Recognition of the FhaA FHA domain by a minibinder

The target, from Streptomyces FhaA: MPSAPPPGRPGGYGYPQPAGGQQPPAAPAPGGRTRHWIEINGTRHQISHATLVLGRSTEADVRIDDPGVSRRHCEIRTGTPSTIQDLGSTNGIVVDGQHTTRATLRDGSRIVVGSTTVIYRQAEG

The starting binder, 63 residues long: QYYYFDDFDDLRGIIYNIEILLRHLRRKLRRGPEDDEDTRQLRSAYRYQERRYREYRRRLARQ

The target site combines loop residues (R56, P67 to R71, T90, N91, V94, G97, H99, G114 and S115) with strand residues, including R110, V112 and T117. The binder meets it with an N-terminal loop and two helices. Below, residues numbered 56 or higher are the target's, and lower ones are the binder's. All structures and binding outcomes are computer predictions, not measurements. Each step mutates the current lead, initially the starting binder, and is compared with it.

1. L21R replaces a helix 1 leucine lying against the target's N91, G114 and S115, while S44I replaces a helix 2 serine beside G97. Predicted affinity decreases sharply, and no reliable binding arrangement emerges. A charge at 21 or extra bulk at 44 could be responsible.

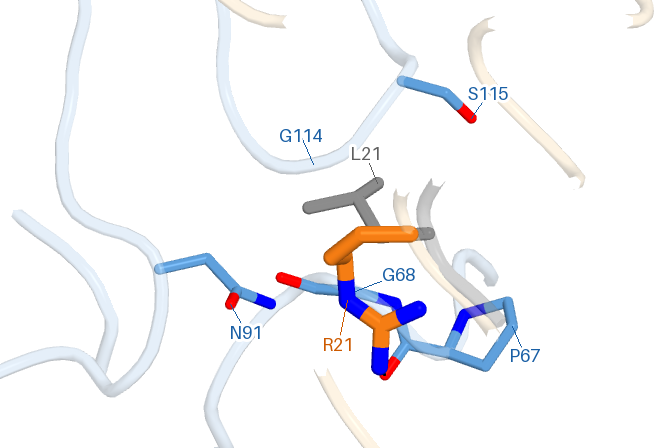
L21R near the target's N91, G114 and S115, with the old side chain gray, the new one orange and target residues blue. Here and below, any dashes link polar atoms that lie close in one sampled model; the discussion ignores those that don't recur across predictions.

2. D6Y removes a loop aspartate that forms a salt bridge with R56 and touches S70, R71 and T90. Y48W enlarges a helix 2 tyrosine hydrogen-bonded to H99. The pair ranks lower. Y6 finds no lasting partner, W48 rests on N91, G92 and H99 without the hydrogen bond, and the binder's N17 loses its bond to N91. The lost polar contacts may explain the decline.

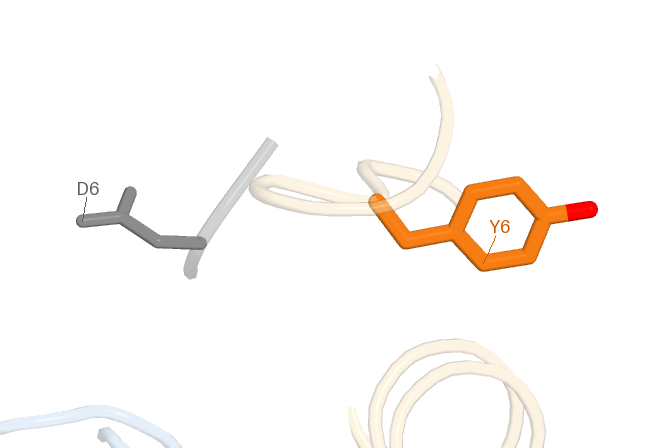
D6Y, with the old binder laid onto the new pose and no target residue near enough to draw.

3. L25H alters a helix 1 leucine touching S115, and Q41Y a helix 2 glutamine that contacts D96 and R110 and bonds to the G97 backbone. This variant comes out far behind in the prediction. H25 gains a hydrogen bond to the G114 backbone, while Y41 keeps its neighbors but loses the G97 bond. Either ring may fit poorly.

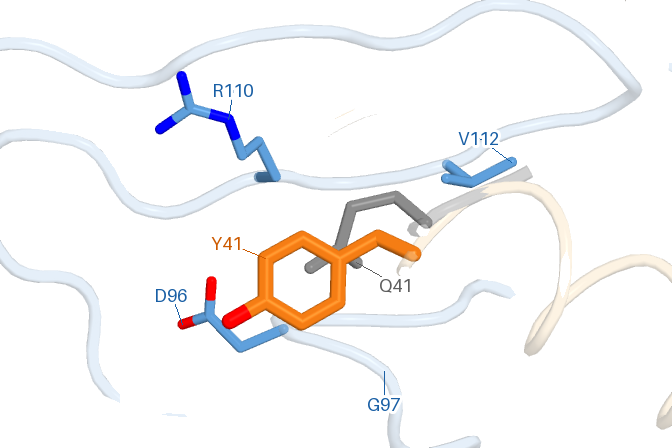
Q41Y with the target's D96, G97, R110 and V112.

4. L21V and Y48A shrink the side chains resting on N91, G114 and S115, and on H99, respectively. The design is predicted to bind much worse. V21 trades S115 for G68, and A48 only grazes V94 and H99. Both probably leave target surface poorly covered.

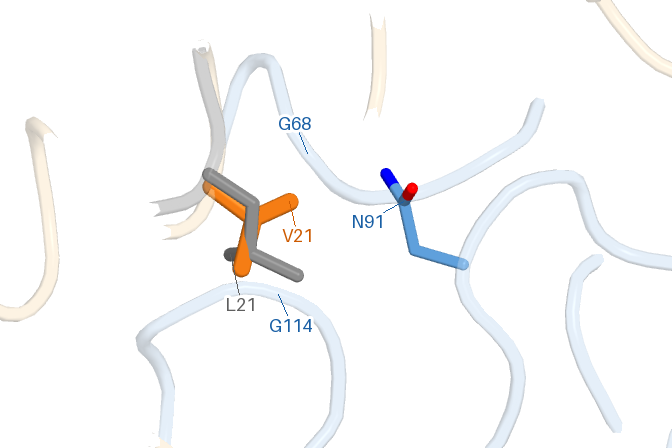
L21V beside the target's G68, N91 and G114, with the old binder laid onto the new pose.

5. N17S shortens a helix 1 asparagine hydrogen-bonded to N91, and Y48H puts a smaller ring against H99. The result ranks far lower. S17 scarcely reaches T90 and N91. H48 keeps the H99 bond, but the binder's A45 loses contact with V94. Shorter reach at either position may contribute.

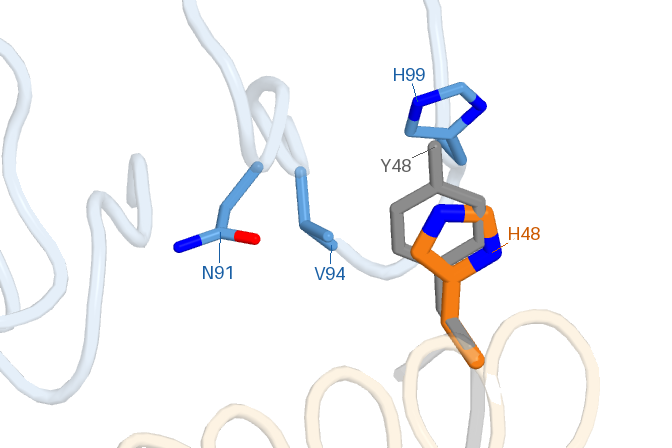
Y48H with the target's N91, V94 and H99.

6. E37P and D38N remove helix 2 acids, the first lying against R110 and the second forming a salt bridge with it. Predicted affinity increases, and this design becomes the current lead. P37 brushes R110 and N38 hydrogen-bonds to it. Elsewhere, the binder's F5 gains contact with P67 and its D6 loses the R56 salt bridge. The contacts do not readily explain the gain, though proline may suit this early part of the helix.

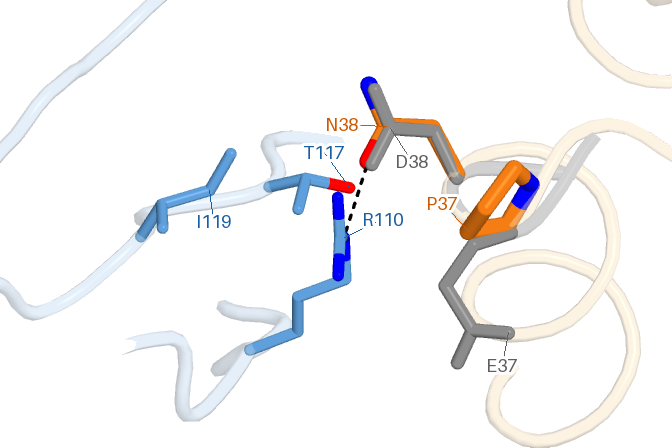
E37P and D38N near the target's R110, T117 and I119.

7. F8R changes a loop residue with no persistent target contact, and L21I reshapes the leucine on N91, G114 and S115. The variant is predicted to bind worse. R8 remains unengaged. Like valine, I21 touches G68 instead of S115, and the binder's K28 and L42 also stop packing against S115. Branching close to the backbone may seat helix 1 less well.

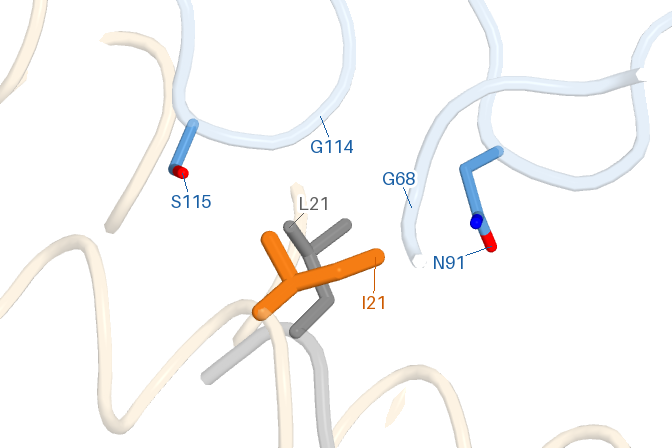
L21I with the target's G68, N91, G114 and S115.

8. N17H alone replaces the asparagine bonded to N91. It comes out behind in the prediction. H17 holds no steady contact, suggesting that its ring cannot reproduce the amide's hydrogen-bond geometry.

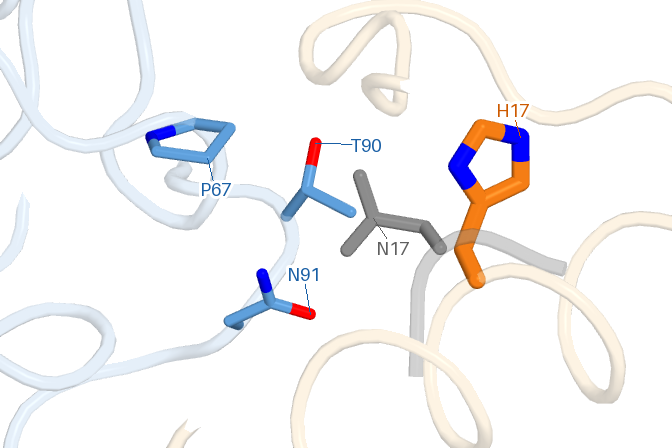
N17H near the target's P67, T90 and N91.

9. L25I alters the leucine on S115, while R52L removes a helix 2 arginine that hydrogen-bonds to N91 and the T90 backbone. Predicted affinity decreases steeply, and the model cannot place the binder with confidence. Leucine cannot supply arginine's side-chain hydrogen bonds, but the new shape at 25 may also matter.

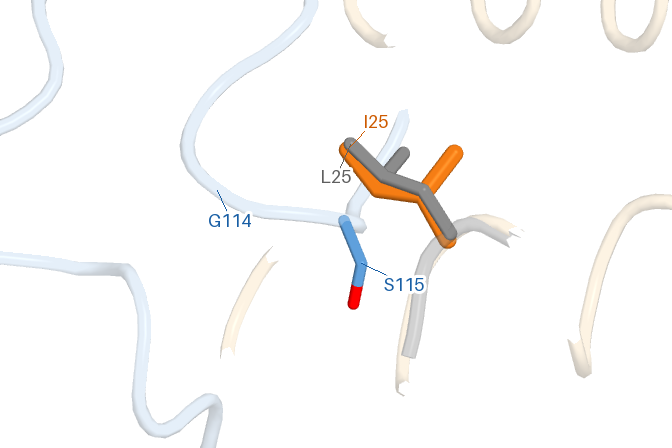
L25I beside the target's G114 and S115.

10. L21Q, on its own, puts a polar amide where leucine meets N91, G114 and S115. It ranks much lower. Q21 touches G68 and N91 but leaves G114 and S115. Together with the earlier substitutions, this suggests that both leucine's shape and its nonpolar character suit the spot.

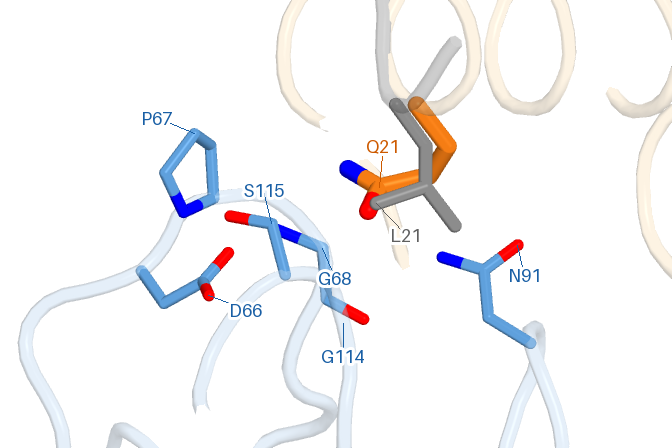
L21Q with the target's G68, N91, G114 and S115.

11. L42Q replaces a helix 2 leucine resting on V112 and S115, and R52K swaps the arginine bonded to T90 and N91 for lysine. The pair is predicted to bind far worse. K52 preserves those bonds, while Q42 gives up its packing for a hydrogen bond to T117. Lost nonpolar contact is a plausible cause, although lysine is not cleared.

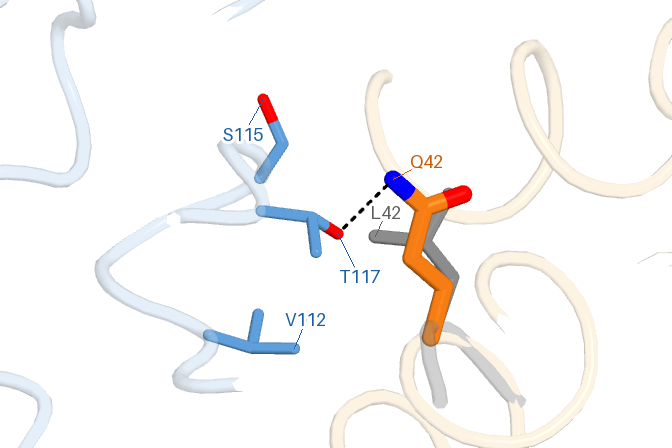
L42Q with the target's V112, S115 and T117.

12. F8Q changes the loop phenylalanine that has no regular partner on the target. The prediction is about level, and the current lead stays. Q8 is equally unengaged, and the binder's F5 slips off P67 at no evident cost.

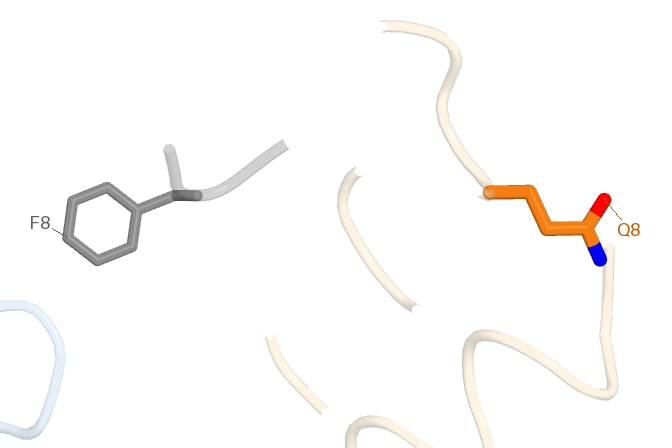
F8Q, with the old binder laid onto the new pose and no target residue close enough to show.

13. D6G removes an aspartate that now bonds to S70 and T90 and forms a salt bridge with R71. L42Y enlarges the leucine on V112 and S115. Predicted affinity is essentially unchanged, and neither mutation is kept. G6 loses its contacts, whereas Y42 retains its packing and adds hydrogen bonds to T117. A gain may offset a loss, or both changes may matter little.

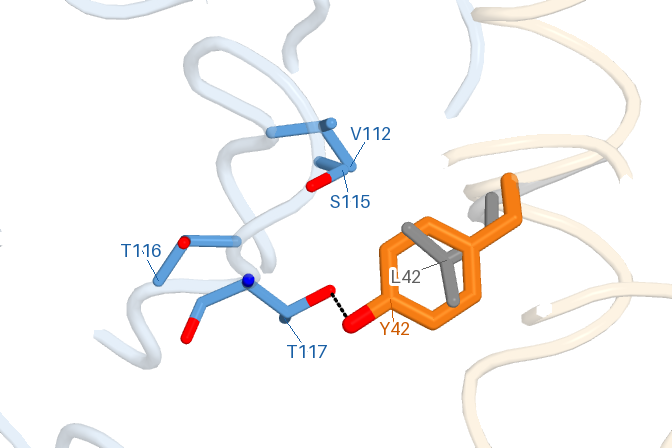
L42Y with the target's V112, S115, T116 and T117.

14. Q49L removes a helix 2 glutamine bonded to the N91 backbone, and R52D reverses the charge of the arginine bonded to T90 and N91. The design falls far behind in the prediction, with no dependable placement on the target. Neither new side chain normally donates hydrogen bonds, which probably leaves this loop without its partners.

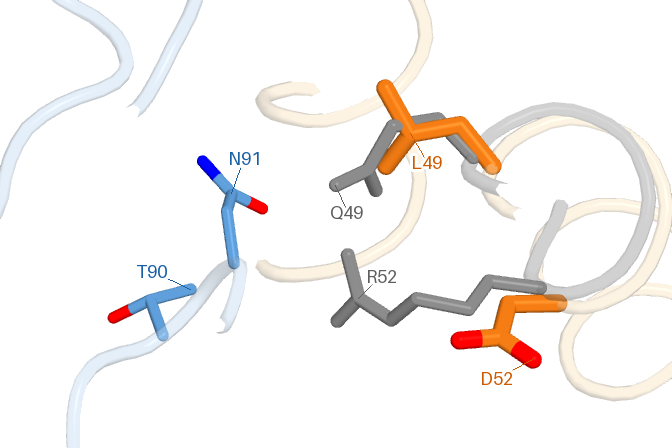
Q49L and R52D near the target's T90 and N91, with the variant laid onto the earlier design's pose.

15. F5L replaces a loop phenylalanine that lies on P67 and G68 and bonds through its backbone to T90. It ranks about the same and is not adopted. L5 makes no lasting contact, so these interactions appear to contribute little.

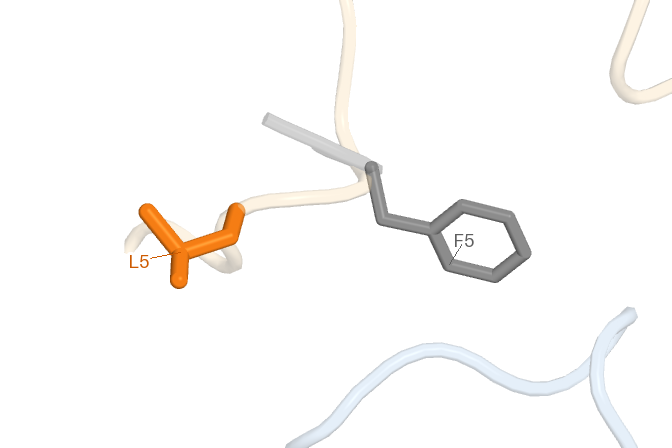
F5L, with the old binder laid onto the new pose and no target residue within drawing range.

16. F8M substitutes a flexible side chain for the loop ring that lacks steady target contact. Predicted binding hardly moves, and the current lead stands. M8 also stays free, consistent with a position outside the interface.

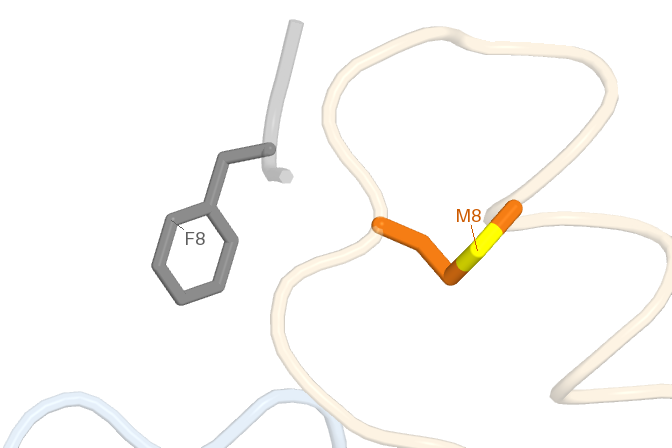
F8M, with the old binder laid onto the new pose and no target residue near enough to appear.

17. N17T exchanges the amide bonded to N91 for a short, branched side chain. Predicted affinity decreases. T17 only skims T90 and N91, and like serine it seems too short to keep the bond.

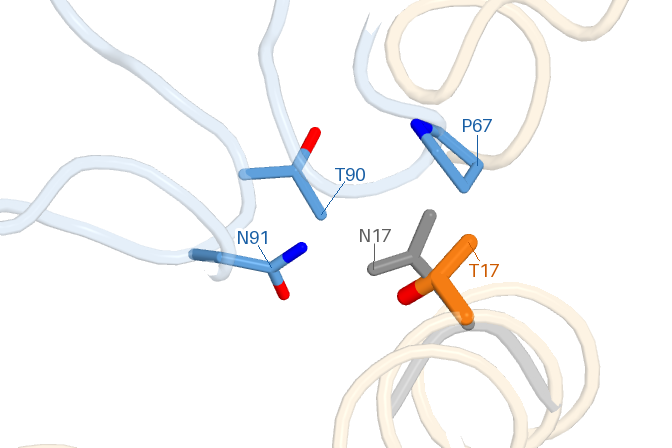
N17T near the target's P67, T90 and N91.

18. Q41A trims the glutamine that contacts D96 and R110 and bonds to the G97 backbone. It comes out ahead in the prediction and becomes the current lead. A41 touches only R110. Alanine favors helices and may relieve crowding here, which would also fit the poor showing of the variant containing Q41Y.

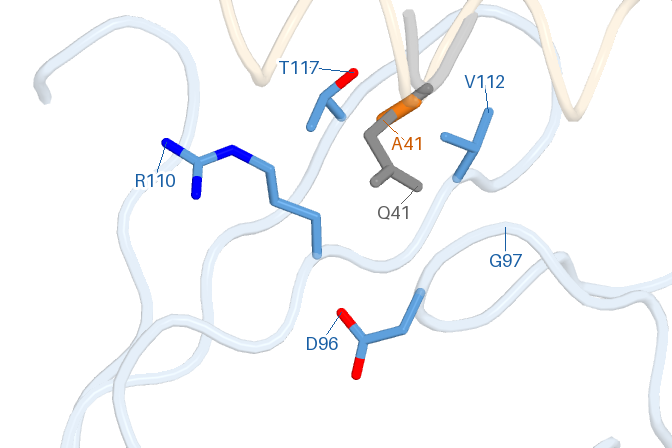
Q41A with the target's D96, G97, R110 and V112.

The best design overall carries E37P, D38N and Q41A, and is predicted to bind far better than the start, with a confidently modelled interface: QYYYFDDFDDLRGIIYNIEILLRHLRRKLRRGPEDDPNTRALRSAYRYQERRYREYRRRLARQ

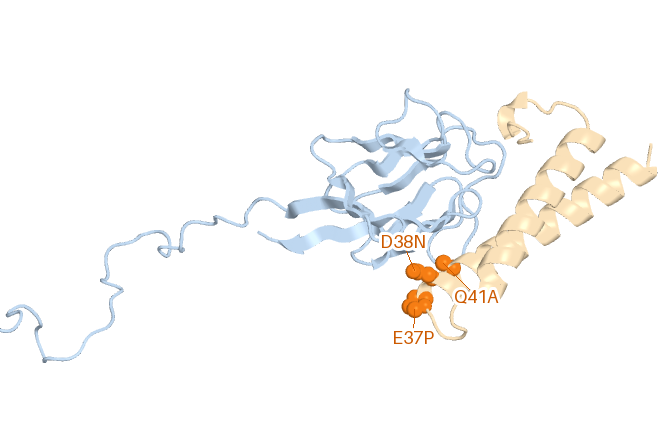
The whole final complex, with the target pale blue, the binder pale orange and side chains differing from the start as orange spheres.

The predictions favor a binder that covers the target's G114 and S115 loop with nonpolar side chains and offers hydrogen bonds to T90 and N91. The clearest preference is for leucine at binder position 21, where polar or differently branched replacements are best avoided. Asparagine is preferred at 17, although its N91 bond is not evident in the final model. Paired mutations give less certain support for L25 and a leucine or tyrosine at 42 against S115, Y48 against H99, and the donors Q49 and R52 at the T90 and N91 loop.

Near the target's R110, the predictions favor a small side chain at 41, and proline and asparagine together over the acids at 37 and 38. The binder's N-terminal loop appears more forgiving, accepting leucine at 5 and glutamine or methionine at 8. Above all, the predictions argue against giving up close packing around S115 or hydrogen-bond donors near N91.